Target, SUF system FeS assembly protein (NifU family): MDMYQENILDHYKHPRNKGKIEGADFQHREPNPLCGDVVEIYVKMADGKVVDLKWEGSGCAISQASASILYENLLGKTEDELNVLNVEKVLELLQTEVNPARMKCATLGLVALQKALQGQK

Starting nanobody binder, numbered sequentially along its chain: EVQLVESGGGLVQPGGSLTLSCAASGFTIRNYNLAWYRQAPGKKRELVAGIDYDGLPLYMDSVKGRFTISRDNAKNSVYLQMNSLRAEDTAVYYCAAGRYEDGEDENYWGQGTLVTVSS

Here is the predicted structure of the unmutated complex.
Amino acid sequence: MDMYQENILDHYKHPRNKGKIEGADFQHREPNPLCGDVVEIYVKMADGKVVDLKWEGSGCAISQASASILYENLLGKTEDELNVLNVEKVLELLQTEVNPARMKCATLGLVALQKALQGQK
Amino acid sequence: EVQLVESGGGLVQPGGSLTLSCAASGFTIRNYNLAWYRQAPGKKRELVAGIDYDGLPLYMDSVKGRFTISRDNAKNSVYLQMNSLRAEDTAVYYCAAGRYEDGEDENYWGQGTLVTVSS
């Protein structure tokens, strides 16, 4: 198992920031129905920055690890910095090739974040 | 026999447009994620655009706003509309299909179609 697969397994087995936030400023649950994956993100903001971020989820190793990896990099970010996140950034953070079979689950955490931000108003 | 066959590649001037098509046979695309990848000479193959089984598209930043991916399940086909082409878009474009089910990846790749953007 190479170094990148070990990081994915570590985040799958020891997910960072798992949990819920009562009264989160942004929240969204995004399912992947065919695979049964789900990610639900909770974001709390203060002074224009992310001060707490939690998520819940279940599913394949890629979907859960990618959410864990993406979301741990978001603490302290501004809303503007969250809004510029894209698929290229997610693929960079995973440091592994994403084939067509894994494309949807690899981006599930990003889509959950994007939809949470769109629905905050 | 499972096949993905790309067509529509060719030579085009900068600023021009091309439509790539990919026809699937030997399976139905309905429950597959579909994608276009490209590989320029001497470079790694990279994702360009994808569209999941629900029709939700995604794009790399380098092509966002210029390329549009679409799928037609009835025709068992996926398409890439490429507008405002640049020299950096020169590559072999590969159609791909995949799904993850019950702990197993299933991936299919086409043979590729060459797109050359040159004056």
């Amino acid at each position: 198992m190479d170094m990148y697969q070990e990081n994915i397994l570590d985040h799958y087995k020891h997910p960072r920031n798992k949990g819920k936030i009562e009264g989160a400023d942004f929240q969204h649950r995004e399912p992947n129905p065919l695979c049964g994956d789900v990610v639900e993100i909770y974001v709390k903001m203060a002074d224009g920055k992310v001060v707490d971020l939690k998520w819940e989820g279940s599913g394949c190793a890629i979907s859960q690890a990618s959410a864990s990896i993406l979301y741990e990099n978001l603490l302290g970010k501004t809303e503007d910095e969250l809004n510029v996140l894209n698929v290229e950034k997610v693929l960079e953070l995973l440091q592994t090739e994403v084939n067509p079979a894994r494309m949807k689950c690899a981006t599930l955490g990003l889509v959950a974040l994007q939809k949470a931000l769109q629905g905050q108003k | 026999e499972v096949q993905l066959v790309e067509s529509g590649g060719g030579l085009v001037q900068p600023g021009g447009s091309l439509t790539l098509s990919c026809a699937a046979s030997g399976f139905t695309i309905r429950n597959y994620n579909l994608a276009w990848y490209r590989q320029a000479p001497g470079k790694k193959r990279e994702l360009v655009a994808g569209i999941d089984y629900d029709g939700l598209p995604l794009y790399m930043d380098s092509v966002k706003g210029r390329f549009t991916i679409s799928r037609d399940n009835a025709k068992n086909s996926v398409y890439l509309q490429m507008n405002s082409l640049r020299a950096e878009d020169t590559a072999v474009y590969y159609c791909a299909a995949g799904r993850y089910e019950d702990g197993e990846d299933e991936n299919y790749w086409g043979q590729g179609t060459l797109v050359t953007v040159s004056s």

All structures and outcomes here are computed predictions rather than measurements, and real binding may differ.

## Design 1

Does the E101->R variant bind more tightly than the incumbent, the best design so far?

Prediction: Yes, tighter binding is expected, and the swap is kept. Neither side chain at this binder CDR3 position makes steady contact with the target, and binder D61 stops packing against target N86. The contacts do not explain the gain.

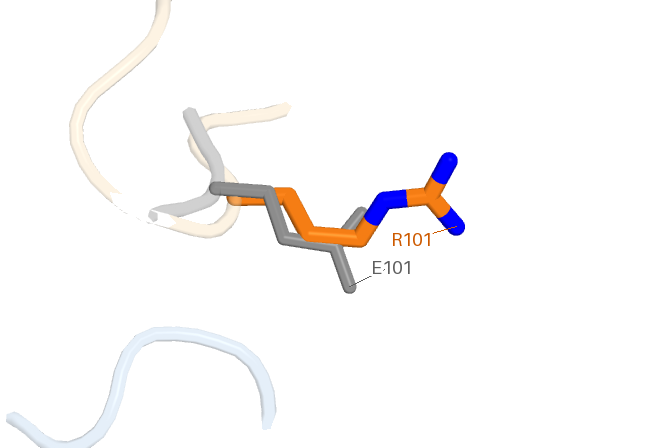
E101->R, with the old side chain gray and the new one orange; target residues, blue in close-ups, are too distant to appear. Dashes in these pictures mark polar contacts in a single prediction; a bond that most other predictions lack is treated as absent in the text.

## Design 2

Does the Y53->R variant hold onto the target as well as the incumbent?

Prediction: No, its modelled hold is weaker. In CDR2, the tyrosine hydrogen-bonds to target N32 and lies against L34 and K104, whereas arginine keeps only L34. Binder N31, D52 and L56 also lose packing, suggesting that the ring helps seat its surroundings.

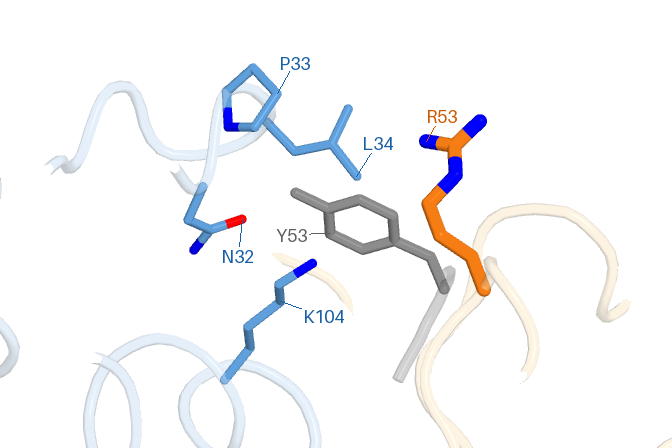
Y53->R beside target N32, P33, L34 and K104.

## Design 3

Does D105->P compromise binding?

Prediction: Yes, predicted binding suffers greatly. The CDR3 aspartate hydrogen-bonds to target N99, rests against A101 and R102, and forms a salt bridge with R102. Proline only grazes A101, and binder Y53 loses contact with target K104. The missing polar bonds are a likely cause, perhaps along with proline's rigid backbone.

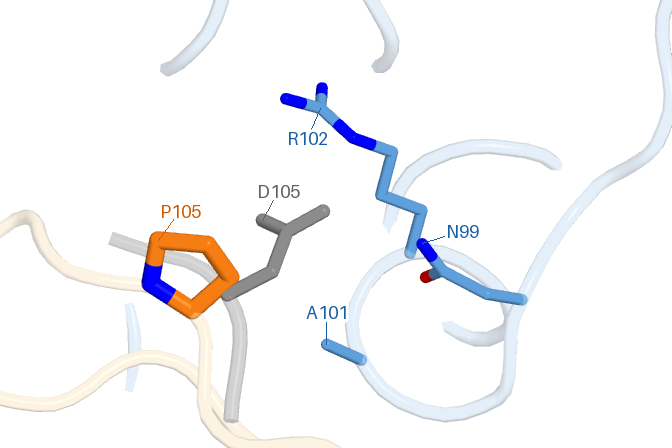
D105->P beside target N99, A101 and R102.

## Design 4

If a binder differs from the incumbent only by Y53->E, how does its affinity compare?

Prediction: Its computed affinity is lower. Glutamate retains target L34 but gives up N32 and K104, while binder N31 and D52 lose packing. Since both charges fare poorly here, the loss of tyrosine's ring and hydroxyl probably matters more than charge.

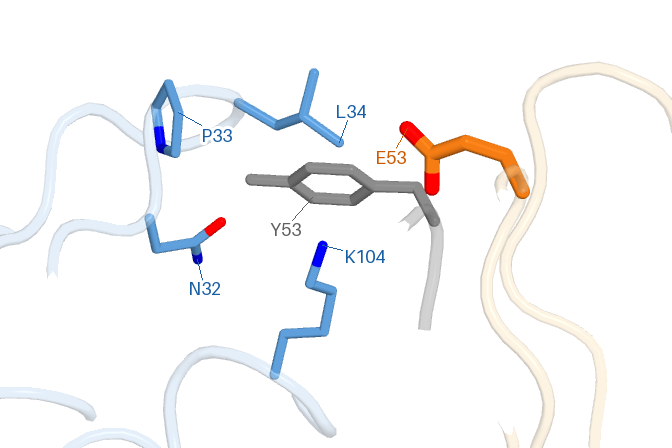
Y53->E with target N32, P33, L34 and K104.

## Design 5

In which direction, if any, does G50->Y move binding?

Prediction: Upward: modelled binding improves, and the swap is kept. Glycine at this CDR2 position hardly reaches target M103. Tyrosine packs against M103 and K104 and hydrogen-bonds to the K104 backbone, plausibly filling unused space. Binder L47 gains target V87 and M103, and binder L58 gains target T107, although binder N31 and N33 lose their contacts.

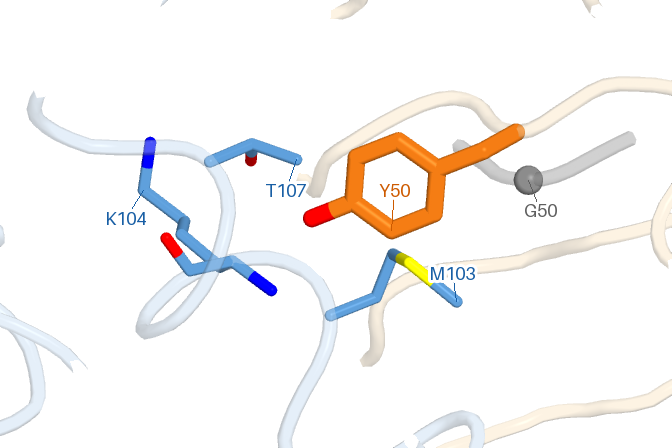
G50->Y beside target M103, K104 and T107.

## Design 6

Does A96->V reduce binding to the target?

Prediction: No, binding is expected to hold about level, so the incumbent stays. Both CDR3 side chains rest on target P100, and valine's extra carbons find no new partner. Binder N107 shifts its packing from target N99 to A101.

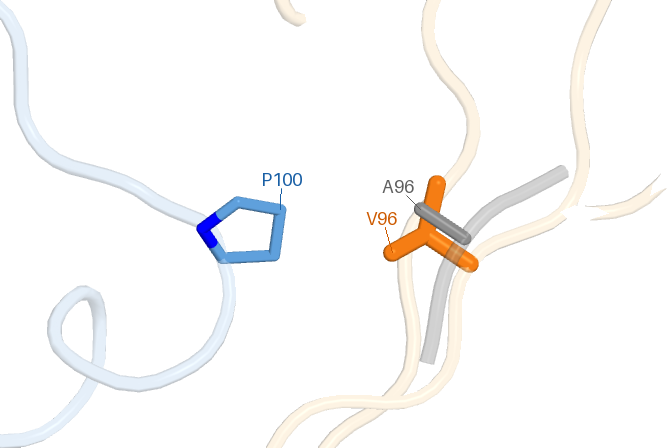
A96->V beside target P100.

## Design 7

Does the D105->E variant bind more tightly than the incumbent?

Prediction: No, predicted binding is essentially unchanged, and the swap is dropped. Glutamate preserves the hydrogen bond to target N99, the packing against A101 and R102, and the R102 salt bridge. Binder N31 regains target L34. The acidic group seems to matter more than side-chain length.

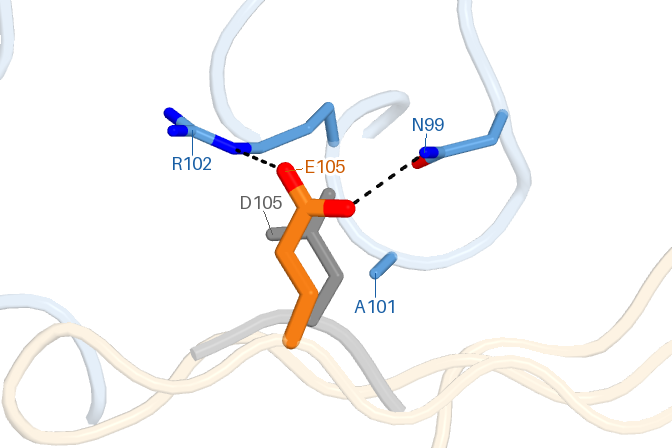
D105->E with target N99, A101 and R102.

## Design 8

Does the Y53->G + G98->N variant hold onto the target as well as before?

Prediction: Yes, about as well in the model, though the incumbent remains. Glycine gives up the tyrosine's contacts with target N32, L34 and K104. In CDR3, asparagine settles against target P100, which glycine only brushed. Among other shifts, binder R99 reaches target L34. These gains may offset the lost ring, but neither swap is tested alone.

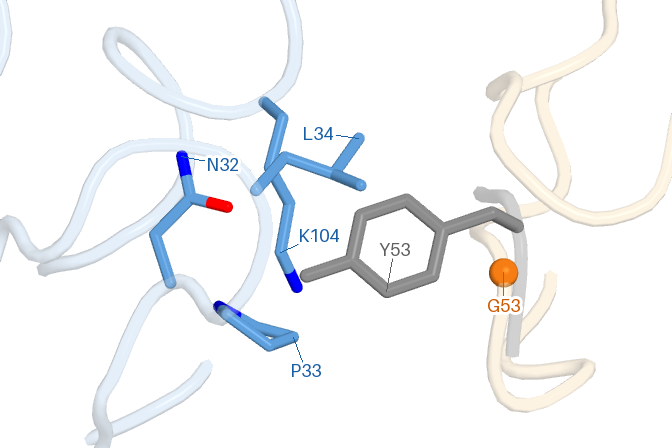
Y53->G beside target N32, P33, L34 and K104.

## Design 9

Does R99->Y compromise binding?

Prediction: No, computed binding is intact but no better, so the swap is set aside. The CDR3 arginine skims target A101, and tyrosine merely skims L34 and A101. Binder N31 gains target L34 and binder Y100 gains target C60 and C105, without evident benefit.

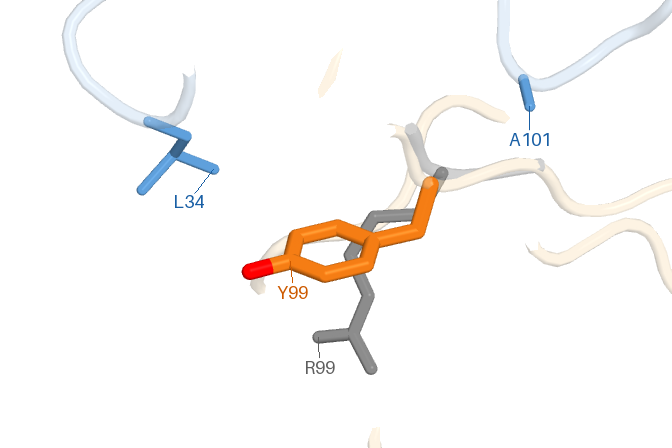
R99->Y near target L34 and A101.

## Design 10

Imagine the incumbent with only A96->L changed. How does its affinity compare?

Prediction: Expected affinity is comparable, and alanine stays. Like alanine and valine, leucine packs only against target P100. CDR3 gains hydrogen bonds to target N99 and A101, while binder Y53 loses its bond to target N32. Added bulk seems tolerated but unrewarded.

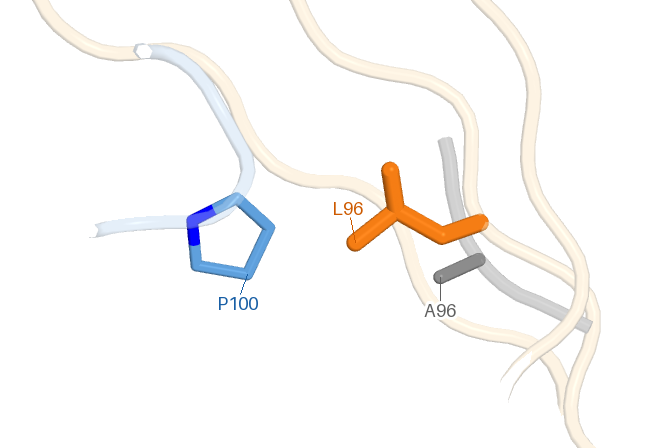
A96->L beside target P100.

## Design 11

Which way, if any, does binding move with D105->P now that the incumbent carries Y50?

Prediction: Downward: predicted binding deteriorates. Proline again forfeits the hydrogen bond to target N99 and the salt bridge with R102, leaving a faint touch on A101. Binder Y53 also loses its bond to target N32. The added CDR2 packing apparently cannot replace this anchor.

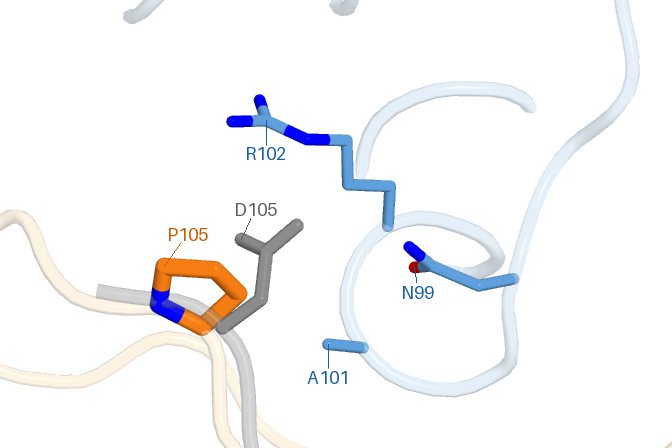
D105->P with target N99, A101 and R102.

## Design 12

Does Y100->W reduce binding to the target?

Prediction: No, modelled binding holds steady, and the incumbent stands. Either ring in CDR3 lies against target R102. Tryptophan also reaches target C35, and binder N31 regains target L34, but the extra contact brings no clear advantage.

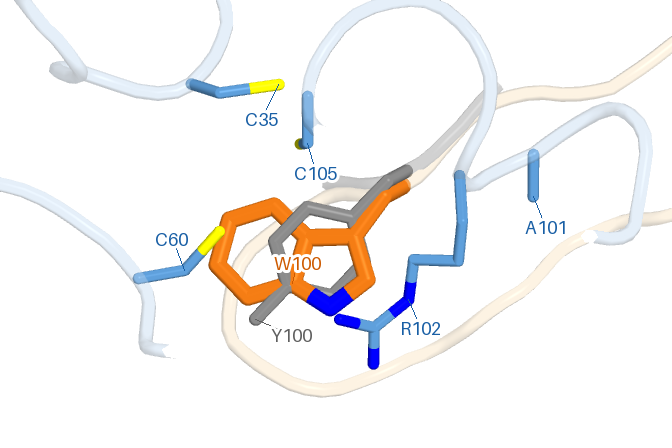
Y100->W among target C35, C60, A101, R102 and C105.

## Design 13

Does the Y53->S + Y59->G variant bind more tightly than the incumbent?

Prediction: No, weaker binding is expected. Serine loses the hydrogen bond to target N32 and scarcely reaches L34 and K104. Binder position 59, also in CDR2, only brushes target N86 and V87 either way. Binder Y50 stops packing against target K104, though D54 gains a salt bridge to that lysine. Losing either ring could be responsible.

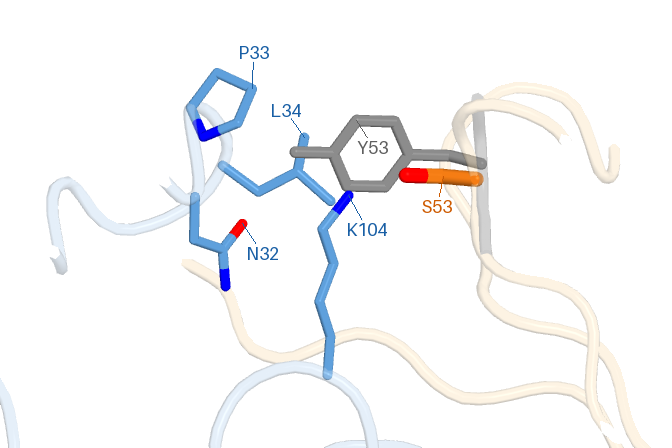
Y53->S beside target N32, P33, L34 and K104.

## Design 14

Does the D54->E + L58->M variant hold onto the target as well as before?

Prediction: Yes, its predicted hold is even better, and both CDR2 swaps are kept. Aspartate has no steady contact, whereas the longer glutamate forms a salt bridge with target K104, despite nearing the like-charged target E30. Methionine preserves leucine's packing against target V87 and T107, and binder Y53 gains a hydrogen bond to the target's L34 backbone. The salt bridge is a plausible contributor, but the swaps' effects cannot be separated.

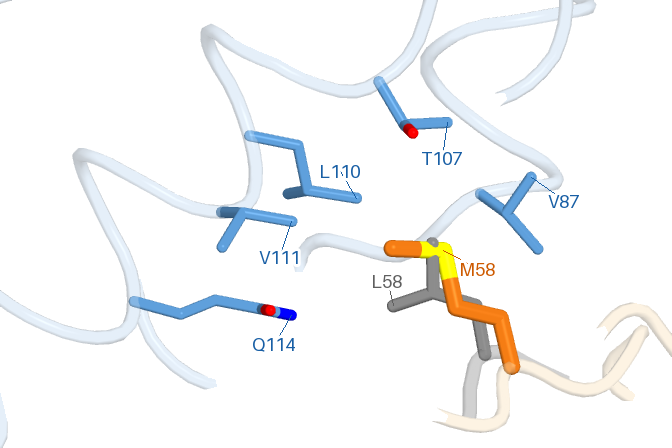
L58->M among target V87, T107, L110, V111 and Q114.

## Design 15

Does Y53->A + G98->Y compromise binding?

Prediction: Yes, severely in the model. No reliable arrangement of the complex emerges, so the new contacts are unknown. Alanine removes the side chain that engages target N32, L34 and K104, and tyrosine might crowd target P100 and A101, which glycine just touches. Both explanations are tentative.

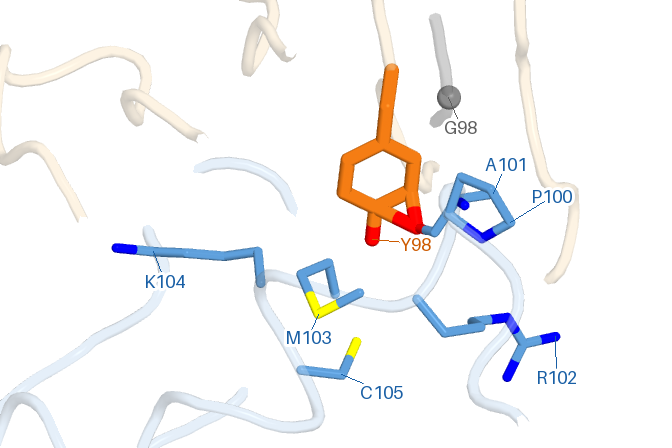
G98->Y with target residues P100 through C105.

## Design 16

If a binder differs from the incumbent only by D52->L + Y53->W, how does its affinity compare?

Prediction: Its computed affinity is lower. In CDR2, leucine still touches target K104 but cannot form aspartate's salt bridge. Tryptophan lies against target P33 and L34, losing the K104 contact and the hydrogen bonds to N32 and the L34 backbone. Hydrophobic bulk seems a poor substitute for these polar bonds, though neither swap can be singled out.

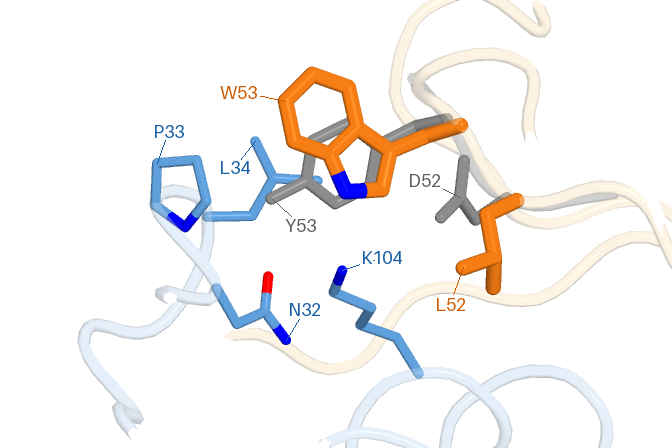
D52->L + Y53->W beside target N32, P33, L34 and K104.

## Design 17

In which direction, if any, does R99->M + N107->L move binding?

Prediction: Neither way: expected binding is about the same, and the incumbent stays. In CDR3, methionine grazes target A101 as arginine does. Leucine keeps contact with target N99 and trades asparagine's hydrogen bond to the A101 backbone for packing against P100 and A101, possibly an even exchange.

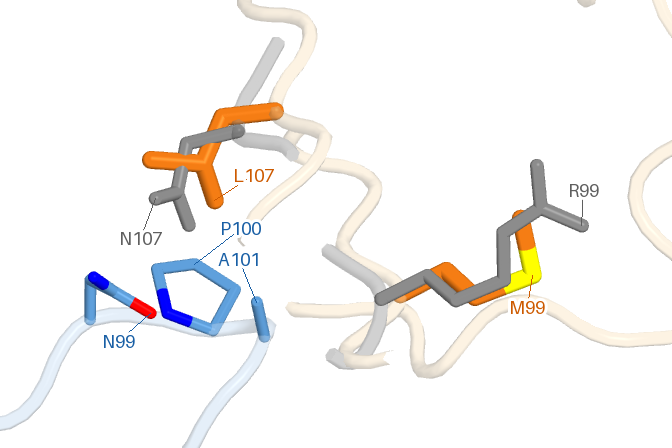
R99->M + N107->L beside target N99, P100 and A101.

## What this target wants

The best design carries G50->Y + D54->E + L58->M + E101->R. It is predicted to bind far better than the start, with a confidently modelled interface.

Final sequence: EVQLVESGGGLVQPGGSLTLSCAASGFTIRNYNLAWYRQAPGKKRELVAYIDYEGLPMYMDSVKGRFTISRDNAKNSVYLQMNSLRAEDTAVYYCAAGRYRDGEDENYWGQGTLVTVSS

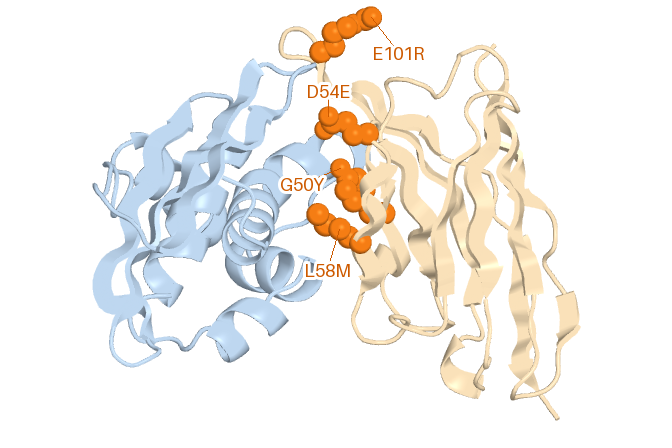
The final complex, with the target pale blue, the binder pale orange and the side chains changed from the start as orange spheres.

The predictions favor an aromatic, acidic CDR2 around target K104. Binder Y50 covers target M103 and K104, binder Y53 adds packing and hydrogen bonds around target N32 and L34, and binder D52 and E54 pair with the lysine's charge. In CDR3, they favor an acid at binder position 105, either aspartate or glutamate, to engage target N99 and R102.

Nonpolar packing completes the modelled interface: binder Y37, A96 and W109 meet target P100, binder M58 meets target V87 and T107, and either tyrosine or tryptophan at binder position 100 meets target R102. Arginine is favored over glutamate at binder position 101, for reasons the contacts do not reveal.

The predictions argue against proline at binder position 105 and against arginine or glutamate at 53. Every design lacking Y53 fares worse except Y53->G + G98->N, which only draws level. Extra bulk at binder positions 96 and 100 is tolerated but offers no predicted gain.